A minibinder for a glyoxalase family protein

The chemical problem at this site is to cover a broad oily surface while accommodating the charges around it. The target, a glyoxalase/bleomycin resistance/extradiol dioxygenase family protein from a Gammaproteobacteria bacterium, presents leucines and aromatic rings on its strands and a neighbouring helix, bordered by arginine, glutamate and other polar groups. All structures and binding outcomes here are in silico predictions, not measurements.

Target sequence: MRLQLALNVADLDQAVAYYGGILGAPVNRREPGYANFVIDEPALKLVLFENASEERLNHVGFEVFSDAQVDSAGNRLAEAGLDHEAQNEETCCYAKQNKVVSFDPQGLMWEWYRVIEDSPSFFAEPEGAEPVGCCAGQCSA

Starting binder, 68 residues: GFHLPFKGKLSREKFLEELRALRRMFAKFAAEDDDDDDEDGFSPKDFARRVAALDFFINLLEKNFKNN

The binder meets the target with two helices, an N-terminal loop and an acidic connecting loop. Each mutant is made from, and compared with, the best design so far, called the incumbent. Mutations always refer to the binder.

Mutant 1 carries R50F and L60N, both in the second helix. Arg50 lies against target Phe62, and Leu60 against target Ile22 and Leu23. The pair is predicted to improve binding and is carried forward. Phe50 reaches target Met1 and Leu3 as well as Phe62, while Asn60 keeps only Ile22. A ring plausibly suits this nonpolar patch better than a charged side chain, though the two mutations are not tested separately.

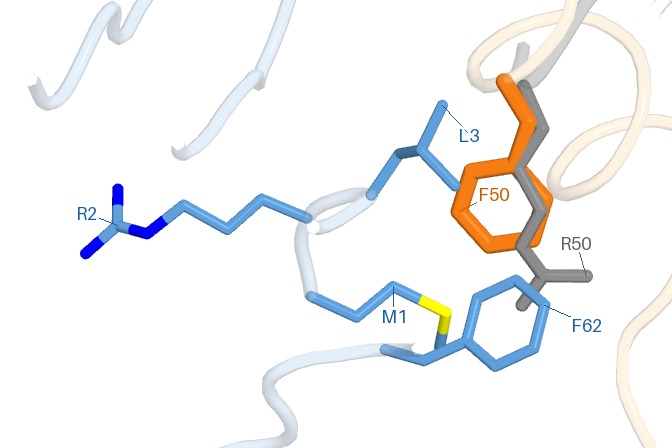
R50F beside target Met1, Arg2, Leu3 and Phe62, with the old side chain gray, the new one orange and target residues blue. Here and below, any dashes link polar atoms that lie close in one sampled model; the text follows the consensus of the predictions, so the two can differ.

Mutant 2 combines L19D in the first helix with A52T in the second. Leu19 rests on target Leu5, and Ala52 grazes target Pro42. Binding is predicted to be severely impaired, and the incumbent stays. The mutant has no reliable placement on the target. The likeliest cost is putting a carboxylate in oily surroundings, where nothing replaces its water.

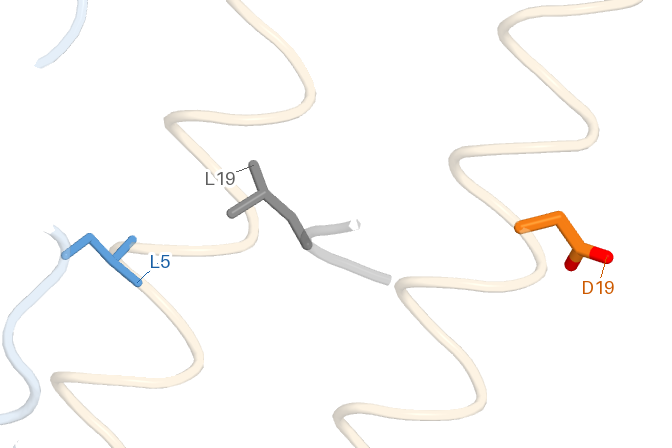
L19D near target Leu5, with the mutant overlaid on the incumbent's pose.

L4A and F15M make up mutant 3. Leu4, in the N-terminal loop, touches target Tyr18, while Phe15, in the first helix, covers target Leu7 and Arg56. Together they are predicted to impair binding greatly and are dropped. Ala4 has no lasting contact, and binder Phe6 and Lys14 lose target Arg56 and Glu55, respectively. Met15 keeps both partners, but a flexible chain may support this region less well than a flat ring.

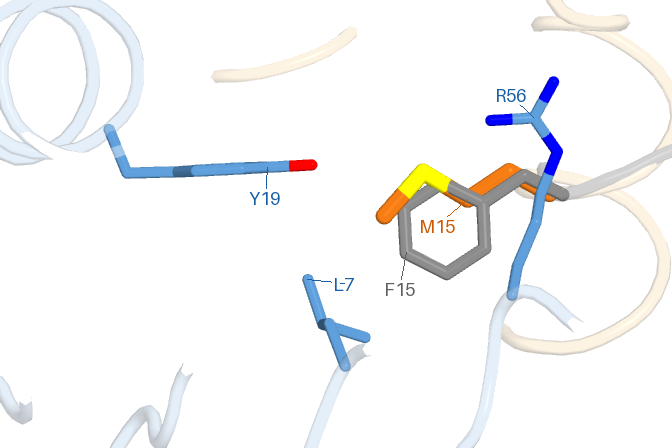
F15M with target Leu7, Tyr19 and Arg56.

Mutant 4 pairs L4S with G41Y. Leu4 again starts on target Tyr18, and Gly41, in the connecting loop, only brushes target Ser72 and Arg76. This mutant is predicted to improve binding and becomes the incumbent. Ser4 makes a backbone hydrogen bond to target Gln14. Tyr41 makes one to target Ser72 and lies across Ser72, Ala73 and Arg76, so added coverage of that helix may help. Leu4 is evidently replaceable, which shifts suspicion in mutant 3 toward F15M.

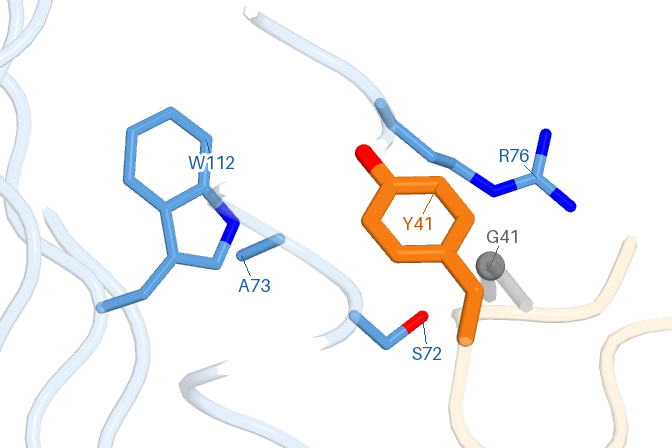
G41Y with target Ser72, Ala73, Arg76 and Trp112.

In mutant 5, S4E joins F50V, L54F and F56R. Ser4 bonds to target Gln14. In the second helix, Phe50 covers target Met1, Leu3 and Phe62, Leu54 meets target Leu3 and Leu5, and Phe56 meets target Leu23 and Pro42. The set is predicted to impair binding heavily and is discarded. No trustworthy complex emerges. Shrinking one hydrophobic side chain, enlarging another and charging a third probably spoils the helix's fit.

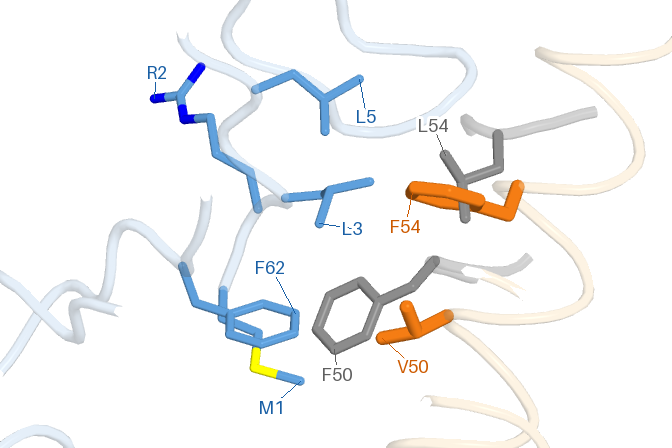
F50V and L54F with target Met1, Leu3, Leu5 and Phe62.

Mutant 6 introduces H3A, L19W, F26R and F56W. His3 skims target Gln14 and Tyr18, and Leu19 now only skims target Leu5. Phe26, in the first helix, sits on target Leu3, Phe62 and Trp110, and Phe56 on target Leu23 and Pro42. Predicted binding is badly impaired, so the incumbent holds. The binder's position becomes uncertain. Arg26 would bring charge into an aromatic cluster, and either tryptophan could crowd its neighbours.

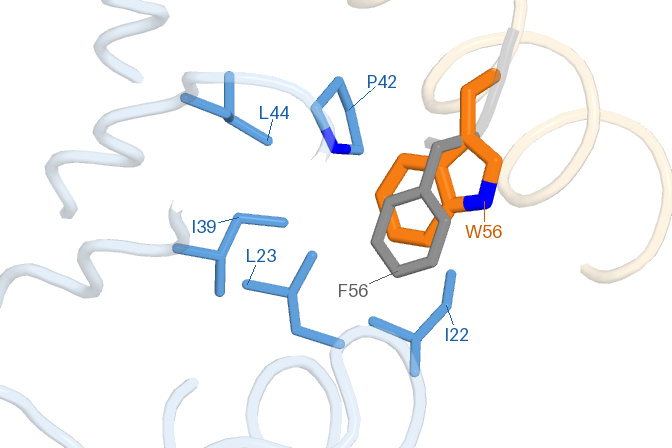
F56W with target Ile22, Leu23, Pro42 and Leu44.

Mutant 7 brings together F15I, D38S, F56Y and L61F. Phe15 contacts target Leu7 and Arg56, and Asp38, in the connecting loop, hydrogen bonds to target Ser72. Phe56 touches target Leu23 and Pro42, and Leu61, further along that helix, touches target Ile22. A large impairment of binding is predicted, and none is kept. With no dependable pose, the cause is unclear, but these fairly conservative swaps suggest that shape matters as well as hydrophobicity.

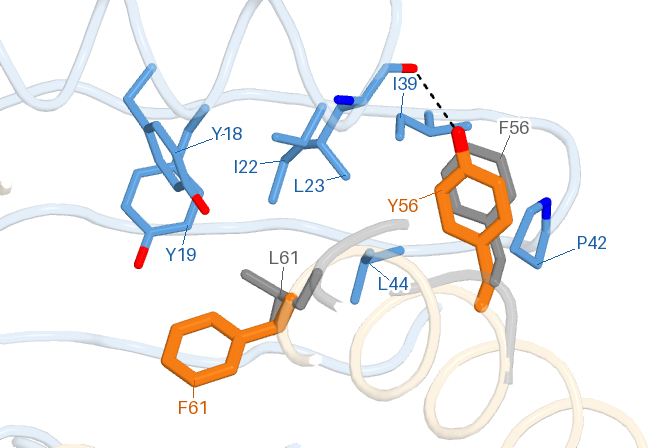
F56Y and L61F with target Tyr18, Ile22, Leu23, Pro42 and Leu44.

E18M and D40E form mutant 8. Glu18, in the first helix, sits near the like-charged target Glu55, and loop residue Asp40 touches target Ala68 and Gln69. The mutant is predicted to impair binding and is set aside. Met18 finds target Leu57, and Glu40 gains a backbone hydrogen bond to target Ser72. However, binder Lys14 loses its salt bridge to target Glu55, and binder Asp38 and Asn60 lose hydrogen bonds. Those losses may outweigh relief of the repulsion.

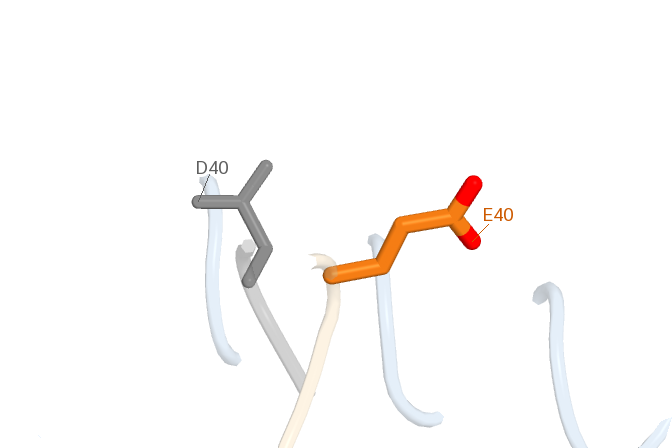
D40E, with the incumbent overlaid on the mutant's pose and no target residue close enough to draw.

Mutant 9 has F6L, F26I, D38N and D40S. Phe6, in the N-terminal loop, leans on target Tyr18, and Phe26 on target Leu3, Phe62 and Trp110. Asp38 bonds to target Ser72, and Asp40 meets target Ala68 and Gln69. These are predicted to impair binding sharply, leaving the incumbent in place. Leu6 shifts to target Arg56, Ile26 retains only Phe62, and Asn38 and Ser40 are largely disengaged. Isoleucine seems too short to span the aromatic cluster, and the loosened loop may add to the damage.

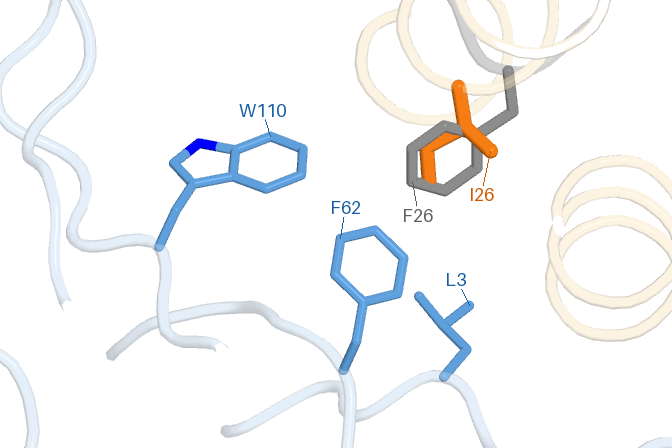
F26I with target Leu3, Phe62 and Trp110.

For mutant 10, the mutations are S4T, P5Y, L61I and N64V. Ser4 bonds to target Gln14, while Pro5 touches target Tyr18 and has a backbone hydrogen bond to target Arg56. Leu61 and Asn64, late in the second helix, meet target Ile22, and Asn64 also hydrogen bonds to Tyr18. Binding is predicted to be impaired, and the incumbent remains. Thr4 and Ile61 keep their partners, and Tyr5 spreads over target Val9, Ala15, Tyr18, Tyr19 and Arg56. Yet Val64 cannot bond to Tyr18, and binder Tyr41 and Asn60 also lose hydrogen bonds. The extra surface may not repay these losses or that of proline's rigidity.

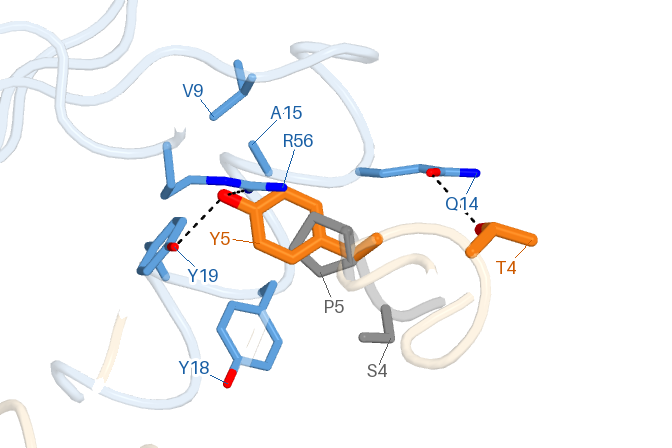
P5Y and S4T with target Gln14, Tyr18, Tyr19 and Arg56.

Mutant 11 consists of E18V, F26Y, D38E and L61H. Glu18 is near target Glu55, Phe26 is on target Leu3, Phe62 and Trp110, Asp38 bonds to target Ser72, and Leu61 touches target Ile22. The combination is predicted to impair binding severely and goes no further. No credible binding mode is found. The Tyr26 hydroxyl and the His61 ring both add polarity at nonpolar contacts, a possible cause.

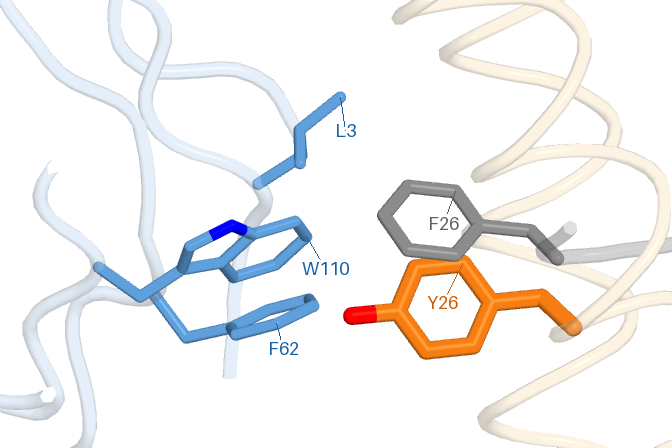
F26Y with target Leu3, Phe62 and Trp110.

Mutant 12 makes L22E, F26N, D38T and D40W. In the first helix, Leu22 and Phe26 share target Trp110, with Phe26 also on Leu3 and Phe62. Asp38 and Asp40 engage target Ser72, Ala68 and Gln69. The prediction is for greatly impaired binding, and the incumbent is retained. The complex is too uncertain to read, but polar residues at 22 and 26 would strip much of the hydrophobic cover from Trp110.

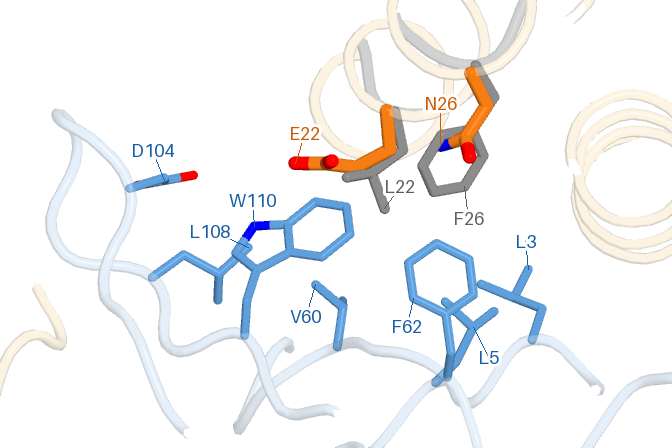
L22E and F26N with target Leu3, Val60, Phe62 and Trp110.

F50L and L54A define mutant 13. Phe50 covers target Met1, Leu3 and Phe62, and Leu54, one turn along, covers target Leu3 and Leu5. They are predicted to impair binding drastically and are not adopted. Leu50 keeps the same partners, but Ala54 scarcely reaches Leu3 and loses Leu5. Two smaller side chains probably leave the centre underfilled, and hydrogen bonds from binder Ser4 and Asp38 disappear too.

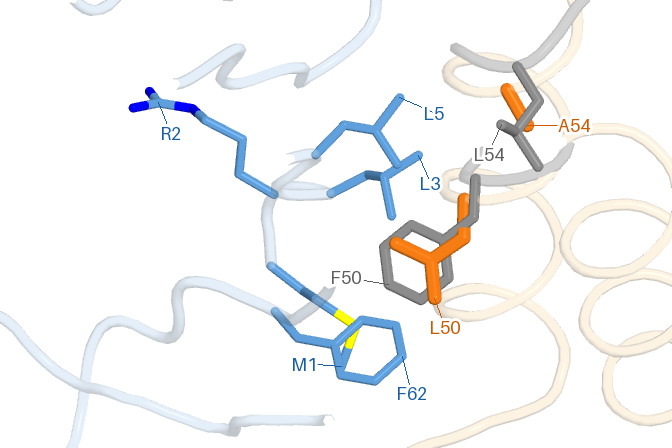
F50L and L54A with target Met1, Leu3, Leu5 and Phe62.

Mutant 14 carries H3N, S11E, E39P and F42P. His3 grazes target Gln14 and Tyr18, while Ser11, in the first helix, and Glu39, in the connecting loop, have no stable partners. Loop residue Phe42 touches target Met1, Phe62, Val64 and Trp112. The four are predicted to improve binding, giving a new incumbent. Asn3 makes a backbone hydrogen bond to target Gln14, and Glu11 forms a salt bridge with target Arg56. Pro39 stays free, Pro42 keeps only Met1, and Tyr41 loses its hydrogen bond. The new polar links or a stiffer loop could explain the gain, but none is isolated.

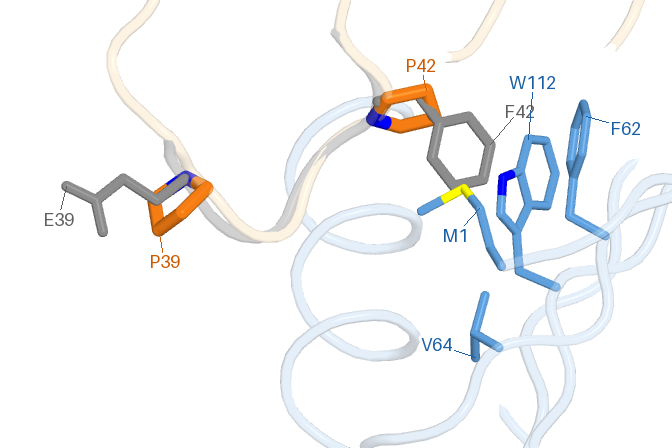
F42P and E39P with target Met1, Phe62, Val64 and Trp112.

In mutant 15, L22R and F26Y accompany F50L and F57I. Leu22 touches target Trp110, Phe26 touches target Leu3, Phe62 and Trp110, and Phe50 spans target Met1, Arg2, Leu3 and Phe62. Phe57, in the second helix, nestles among target Leu5, Tyr19, Ile22, Leu23 and Leu46. Binding is predicted to be strongly impaired, so the incumbent stands. Arg22 forms a salt bridge with target Asp104, and Tyr26 hydrogen bonds to Trp110 but leaves Leu3 and Phe62. Leu50 loses Arg2, and Ile57 keeps only Leu5. The polar gains apparently cannot offset the lost hydrophobic packing.

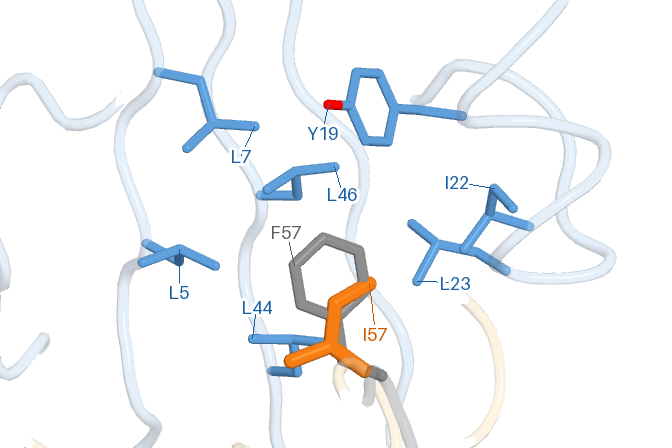
F57I with target Leu5, Tyr19, Ile22, Leu23 and Leu46.

Mutant 16 pairs F50Y with F57R. Phe50 lies over target Met1, Arg2, Leu3 and Phe62, and Phe57 fills the pocket between target Leu5, Tyr19, Ile22, Leu23 and Leu46. The two are predicted to impair binding greatly and are dropped. The binder finds no settled position. Burying arginine in that oily pocket is the likeliest penalty, although the added hydroxyl at 50 may contribute.

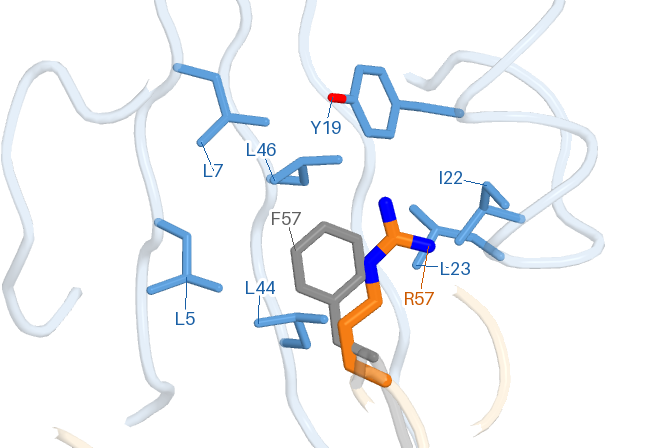
F57R among target Leu5, Tyr19, Ile22, Leu23 and Leu46, with the mutant overlaid on the incumbent's pose.

Mutant 17 combines E11S and N60F. Glu11 pairs with target Arg56, and Asn60 touches target Ile22 and hydrogen bonds to its backbone. Predicted binding is heavily impaired, and the incumbent is kept. No reliable complex is obtained. Both mutations remove a polar link, but earlier incumbents have Ser11, so a bulky ring at 60 is the stronger suspect.

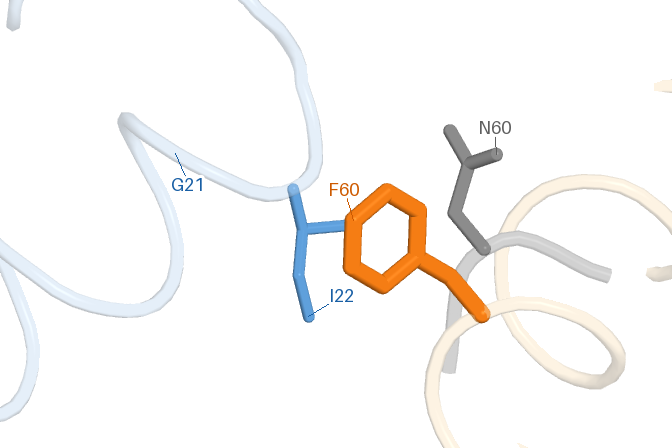
N60F beside target Gly21 and Ile22.

N3T and Y41R make up mutant 18. Asn3 has a backbone hydrogen bond to target Gln14, and Tyr41 rests on target Arg76. Binding is predicted to be essentially unchanged, and the incumbent stays. Thr3 still touches Gln14 and Arg41 still lies against Arg76, though binder Asp36 loses its salt bridge to that arginine. These edge positions seem tolerant, perhaps because water can reach them.

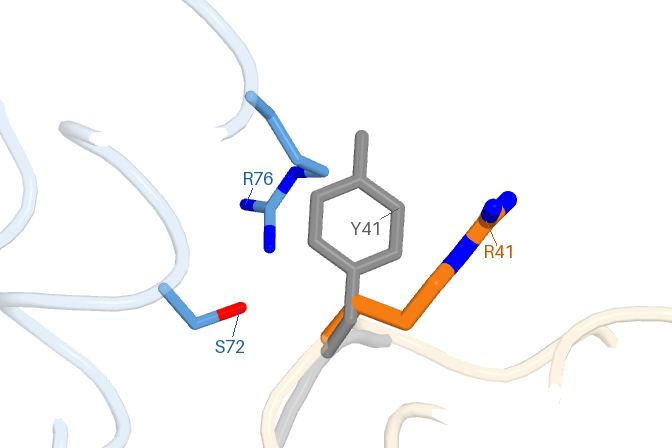
Y41R with target Ser72 and Arg76.

The best design overall is mutant 14, carrying H3N, L4S, S11E, E39P, G41Y, F42P, R50F and L60N. It is predicted to improve binding greatly over the start, and its interface is modelled with confidence.

Final binder: GFNSPFKGKLEREKFLEELRALRRMFAKFAAEDDDDDDPDYPSPKDFARFVAALDFFINNLEKNFKNN

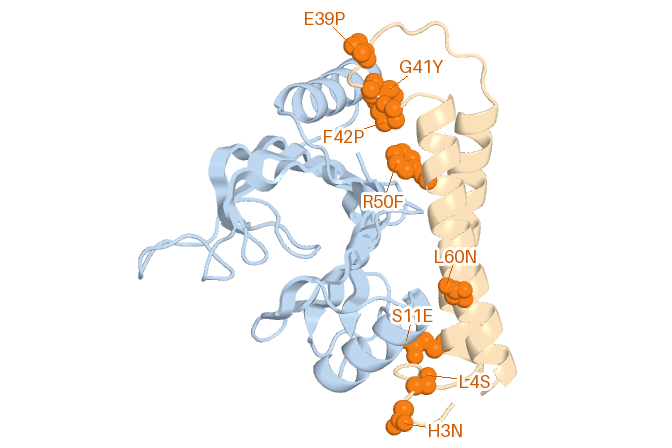
The whole final complex, with the target pale blue, the binder pale orange and side chains that differ from the start as orange spheres.

For this target, the predictions favor a closely fitted hydrophobic centre, although every mutant changes several residues and individual roles remain inferences. They favor phenylalanine at binder positions 26 and 50 over target Leu3 and Phe62, at 57 in the pocket by target Leu5 and Tyr19, at 56 against target Leu23 and Pro42, and at 15 over target Leu7 and Arg56. Leucine suits 22, against target Trp110, and 19 and 54, near target Leu5.

Around that centre, the predictions favor polar binder residues with specific target partners: Ser4 with Gln14, Glu11 with Arg56, Lys14 with Glu55, Asp38 with Ser72, Asn60 with the Ile22 backbone and Asn64 with Tyr18. Positions 3 and 41 allow some variety, and the connecting loop accepts prolines at 39 and 42. The things to avoid are charge in the oily centre, smaller or bulkier substitutes for its side chains, and trading established hydrogen bonds at the rim for more nonpolar surface.